User: How does a small protein grip a surface where charged arginines and lysines lie among aromatic rings? The target is a phage head closure protein from Faecalibacillus, and the binder has 81 residues.

Target: MSSSIYDSSKLKRRIKIYRYLGQSDGAGGQLDDWPSKEGYEYVFSRWANVVPISGKYLYEARMAKEEITHDVIVRFNKKLFSLTSKKLHIDYDGRRFDVDYVIDVDDCHKFLKMRCIENHGKRRN

Starting binder: QNVTAKLEQLSDDTYKLYLNVDGKETTYTVKKTDDPLDLYATFDGGETLDADISNMPKPQALITLEDKDGKNKKEYDATIQ

A model of the two together, with the target as the first chain:
Amino acid sequence: MSSSIYDSSKLKRRIKIYRYLGQSDGAGGQLDDWPSKEGYEYVFSRWANVVPISGKYLYEARMAKEEITHDVIVRFNKKLFSLTSKKLHIDYDGRRFDVDYVIDVDDCHKFLKMRCIENHGKRRN
Amino acid sequence: QNVTAKLEQLSDDTYKLYLNVDGKETTYTVKKTDDPLDLYATFDGGETLDADISNMPKPQALITLEDKDGKNKKEYDATIQ
């Protein structure tokens, strides 16, 4: 059910988390070298639940062109939560996710939800 | 690289982690968080160990060792035995 997505047993997908080291706010345009990871710092890998967002139609009237495509859920991690959300990027099986913002679910320090936009355009592998 | 891990429970929240990397074994004393699949340690030099465990389909740990500044990282993908 919907409440079960915050369940440690659901964290089965391996993701790699990177931090953009540039001076900008982490906008994707200056990240053209994503496949090589040049300009990024590898943070670590985590087990995750990668959840596609349905209800895209709920965004379109109220949002700019960019919309959240996935929620990526991991265990709470203080180092991850302390990092600037817009500089965080995820490699999931060669797919690139750009983190828009991070929620400490229910402020309980149990799960982090990274609200992500999948980026399809810069892959070179 | 062949990496395995074995956990021995010492108390309700404390485990001994036996990390075997290509036949060489190192042990760490680690503590679980409120999540039994998330173990951590901080050592005297400020280094940290984090073990992020998935039980499905098999127990596997992503183990990250960092220095106190987080600049030098070692990461292991370990099968738990």

Model: It has to accommodate charge and nonpolar surface together: the target's strands present R14, R46 and R75 alongside Y42, F44 and W47. All structures and binding effects here are computed, not measured. Each step mutates the parent sequence, meaning the best design so far.

User: Would you keep K24V or drop it?

Model: Drop it; predicted binding suffers badly. Binder K24, on strand 3, has no stable target contact, and the valine variant cannot be placed reliably, so contacts don't explain the loss.

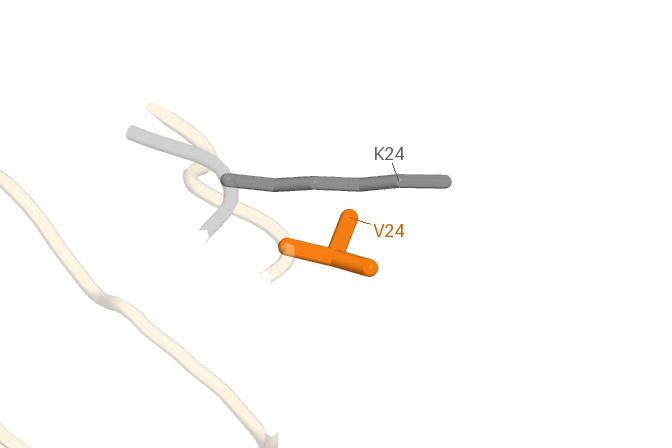
K24V, old side chain gray and new orange, with no target residue (otherwise blue) near enough to draw. Only one of the repeated predictions is pictured each time, with dashes for its possible hydrogen bonds; some don't hold up in repeat predictions, and the text doesn't count them.

User: Should P57D bind worse than the parent sequence?

Model: No, it is predicted to bind better, and is carried forward. The loop proline has no steady partner, whereas aspartate forms a salt bridge with target K12. That pairing may help, though contacts also shift elsewhere, including a new hydrogen bond from binder Q60 to target R14.

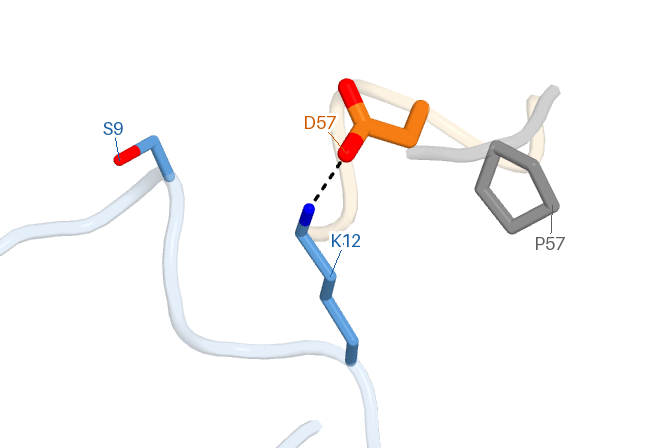
P57D with target S9 and K12.

User: Is E75D an improvement or a regression?

Model: A predicted regression. Both acids, on strand 7, lie against target Y42 and hydrogen-bond to it, and the shorter aspartate adds a bond to target S45. The contacts leave the decline unexplained.

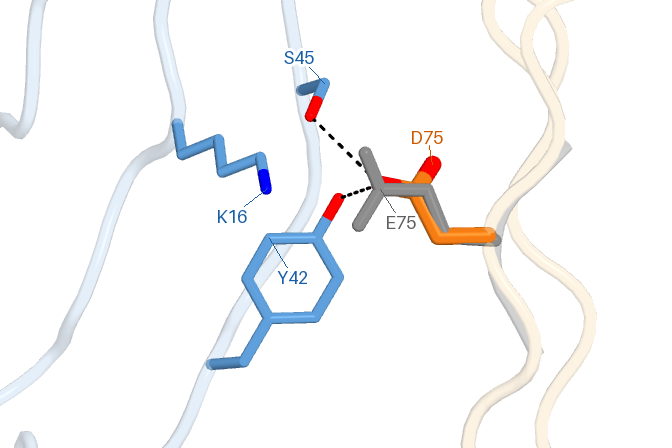
E75D with target K16, Y42 and S45.

User: Explain what D35V does to binding.

Model: It impairs modelled binding. This loop aspartate pairs with target R75; valine touches R75 and neighboring F76 but offers no charge. The lost pairing could matter, as could valine's branching close to the backbone.

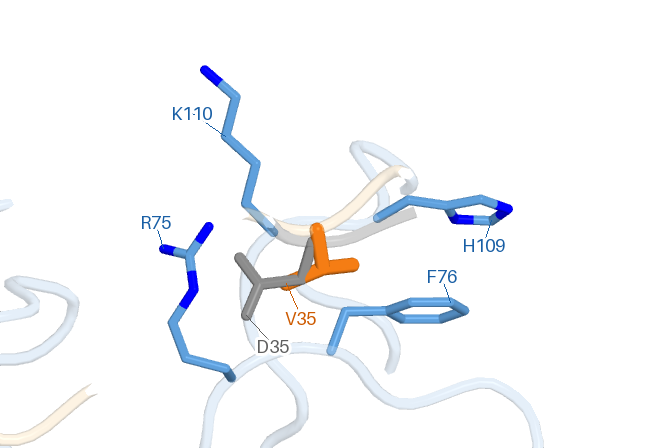
D35V with target R75, F76, H109 and K110.

User: Would you keep L62K?

Model: Drop it; computed binding falls sharply. From strand 6, leucine nestles against target R14, S45, R46 and W47, while the lysine variant has no reliable placement. A positive charge probably fits poorly between arginines, where leucine supplies nonpolar packing.

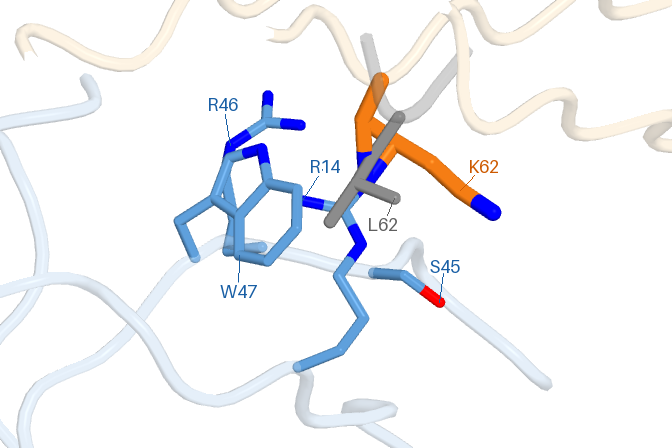
L62K with target R14, S45, R46 and W47.

User: Should D35L bind worse?

Model: No, about the same is expected, so binder D35 stays. Leucine gives up the salt bridge to target R75 and only grazes target S8, while binder K58 and Q60 gain packing against target W47. The bridge therefore seems dispensable, and its loss alone cannot explain valine's result.

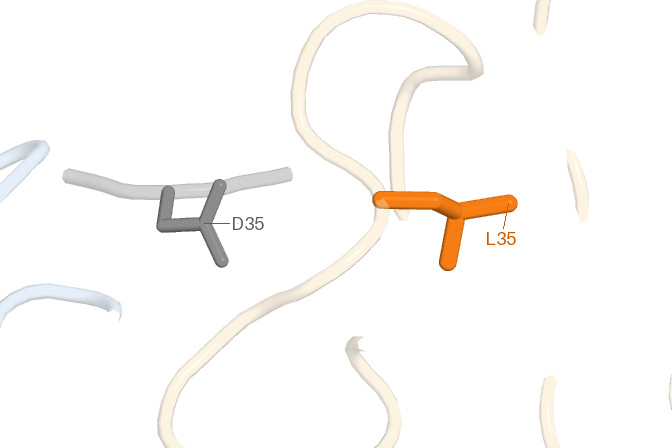
D35L, the old binder overlaid on the new pose, with no target residue near enough to draw.

User: Is D52E an improvement or a regression?

Model: A large predicted regression. On strand 5, aspartate pairs with target R46 and hydrogen-bonds to the target's W47 backbone. Glutamate keeps both and also reaches target R75, but binder D57 loses its bridge to target K12, and binder Q60 its backbone bond to W47. The extra length may unsettle neighboring contacts in this parent sequence.

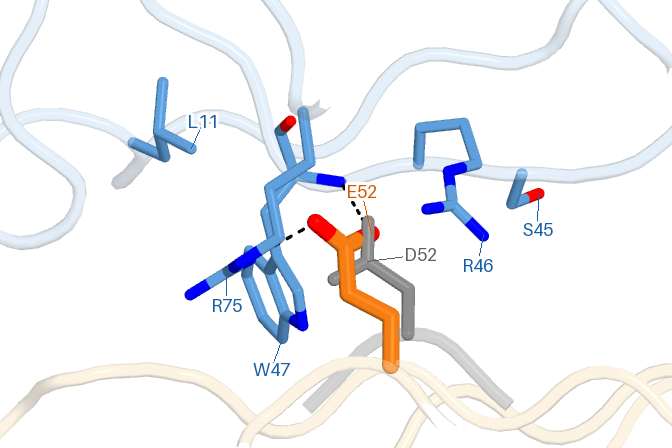
D52E with target L11, S45, R46, W47 and R75.

User: What does D77E do to binding?

Model: It weakens predicted binding. Either acid on strand 7 pairs with target R14. With glutamate, R14 gains a bridge to binder E75 but loses its hydrogen bond from binder Q60, possibly a poor exchange.

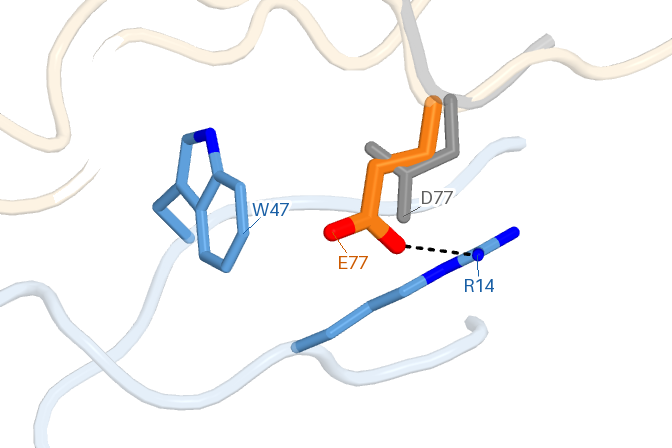
D77E with target R14 and W47.

User: Keep or drop K73Y?

Model: Either way; computed binding hardly shifts, and lysine stays. From strand 7, it pairs with target E41 and bonds to the target's Y42 backbone, though it sits near the like charge of target K79. Tyrosine holds no lasting contact, but gains elsewhere, including a bond from binder S54 to target R75, may compensate.

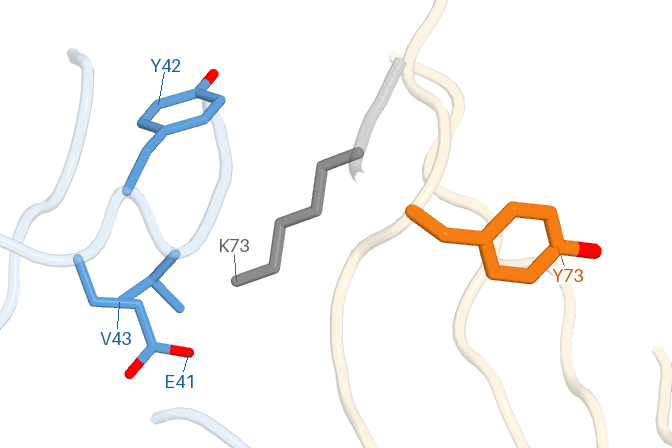
K73Y with target E41, Y42 and V43.

User: Should K73M bind worse than the parent sequence?

Model: Yes, the prediction is worse. Methionine also surrenders the contacts with target E41 and Y42, but without the gains that accompany tyrosine, which may explain the difference.

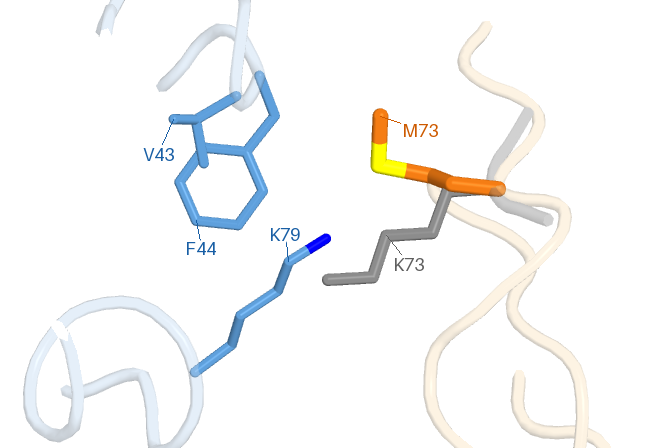
K73M, the old binder overlaid on the new pose, with target V43, F44 and K79.

User: Is M56E an improvement or a regression?

Model: A predicted improvement, and it joins P57D in the parent sequence. Neither loop residue touches the target consistently. Elsewhere, target R75 gains a salt bridge from binder D52 and a backbone hydrogen bond from binder I53, while binder D50 and D57 lose their bridges to target R46 and K12. Added negative charge may suit this basic surface, but no direct contact explains the gain.

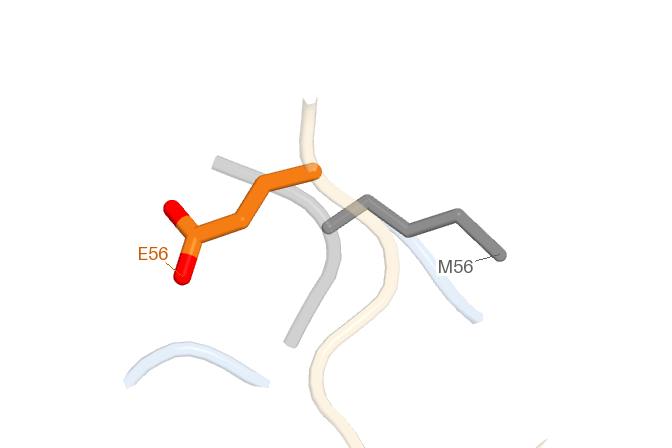
M56E, with no target residue near enough to draw.

User: Explain what E66S does.

Model: It enhances modelled binding and is carried forward too. The strand 6 glutamate pairs with target K79 but also lies near negatively charged target E41; serine engages neither. Relieving that repulsion may outweigh the lost bridge. Binder T64 also gains a hydrogen bond to target Y42, and binder E75 a bridge to target K16.

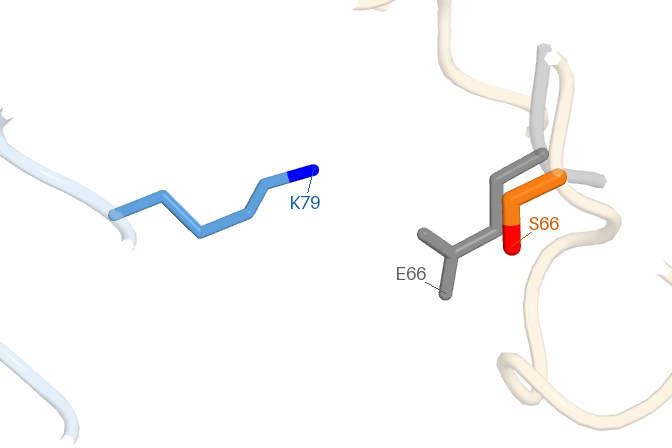
E66S with target K79.

User: Would you keep L37Y?

Model: Either way; predicted binding is similar, so leucine remains. Both loop residues rest against target R75, and the ring finds no new partner.

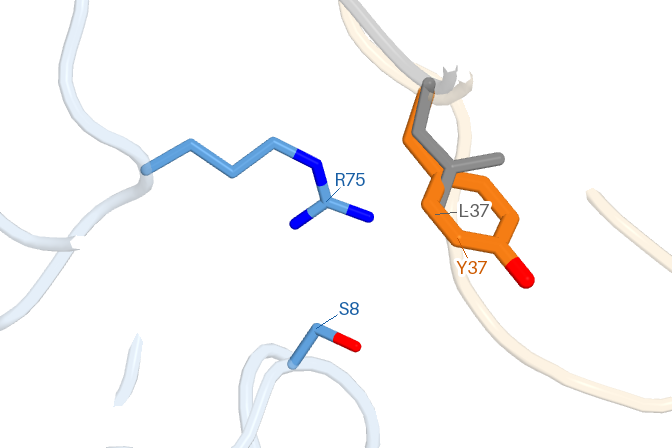
L37Y with target S8 and R75.

User: Should N55D bind worse?

Model: No, it is expected to bind about the same, and is not adopted. Both loop residues hydrogen-bond to target S8 and touch S8 and S9, so the charge appears to add little.

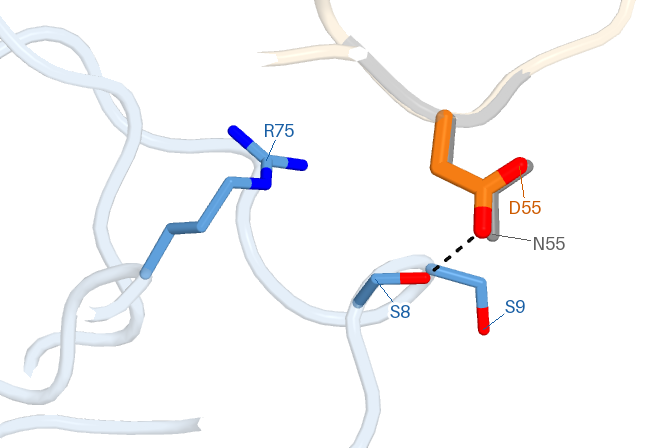
N55D with target S8, S9 and R75.

User: Is D35E an improvement or a regression?

Model: Neither; it is computed to be on par, and aspartate stays. The longer acid still touches target R75 but moves its salt bridge to target K110, apparently an even trade.

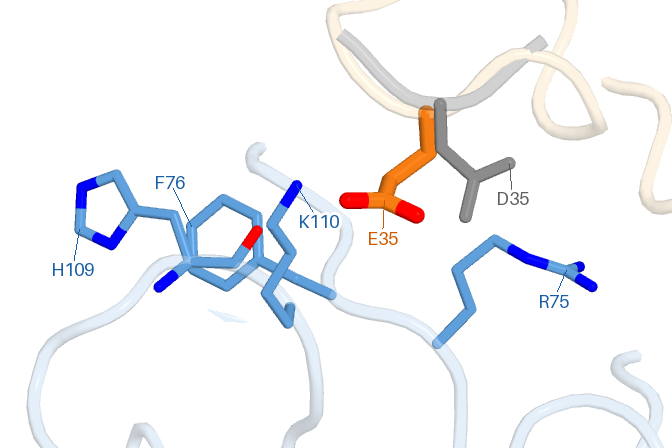
D35E with target R75, F76, H109 and K110.

User: What does D52L do to binding?

Model: It severely impairs predicted binding. Aspartate now bridges target R46 and R75 and bonds to target W47 through both backbone and side chain. The leucine variant has no dependable bound arrangement, probably because a hydrocarbon side chain can neither pair with arginines nor accept hydrogen bonds.

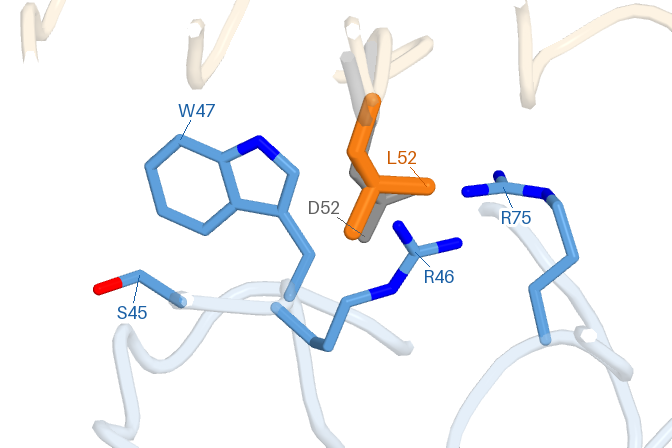
D52L, overlaid on the earlier design's pose, with target S45, R46, W47 and R75.

User: On the current parent sequence, would you keep D52E?

Model: Either way; modelled binding holds level, and aspartate remains. Glutamate preserves the contacts with target R46, R75 and W47, though binder I53 loses its backbone bond to R75. The same mutation fares far worse before M56E+E66S, so tolerance for length seems to depend on the surrounding sequence.

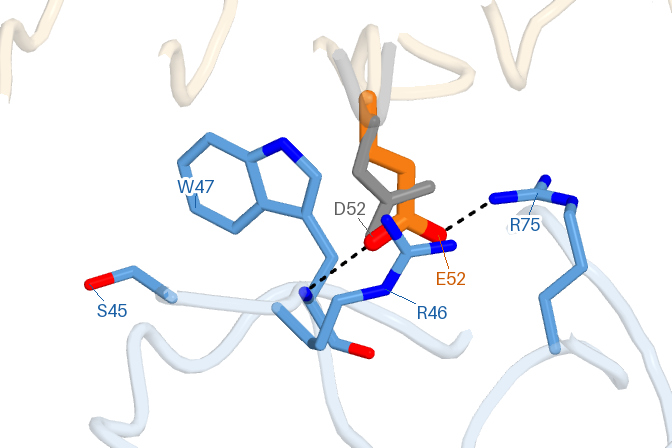
D52E with target S45, R46, W47 and R75.

User: Should N55K bind worse?

Model: No, the prediction is about the same, and asparagine stays. Lysine still lies against target S8 and S9 but loses the hydrogen bond to S8, suggesting that bond contributes little.

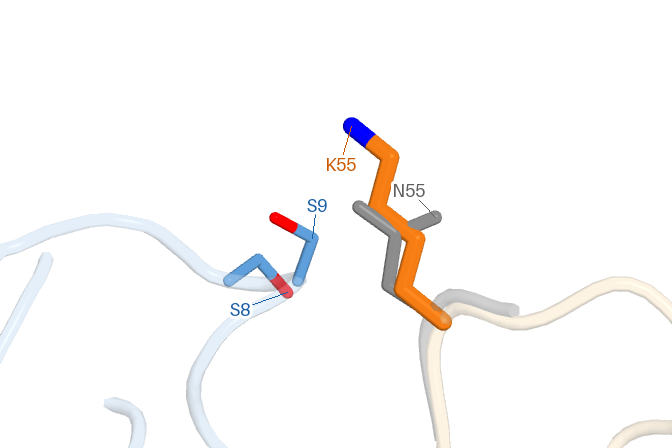
N55K with target S8 and S9.

User: Which design is best overall?

Model: M56E+P57D+E66S, which has a confidently modelled interface and is predicted to bind far better than the start.

Final binder: QNVTAKLEQLSDDTYKLYLNVDGKETTYTVKKTDDPLDLYATFDGGETLDADISNEDKPQALITLSDKDGKNKKEYDATIQ

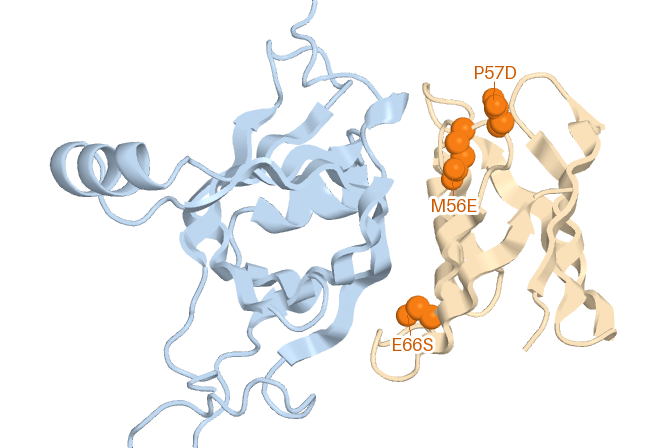
The final complex, target pale blue and binder pale orange, with side chains changed from the start as orange spheres.

User: What does this target want from a binder?

Model: The predictions favor an acid at binder position 52, most reliably aspartate, facing target R46, R75 and the W47 backbone, with leucine at 62 packed among target R14, R46 and W47. Around that center, they favor binder E75 against target Y42 and K16, binder D77 against target R14, and binder K73 against target E41, although tyrosine is tolerated there. They also prefer acids at binder 56 and 57 and serine at 66, though none holds a steady contact in the final complex.

Binder positions 37 and 55 accept the replacements tried, and 35 accepts leucine or glutamate. The predictions argue against lysine at 62, leucine at 52, methionine at 73, valine at 24 or 35, and swapping acid lengths at 75 or 77, where matching the charge is not enough.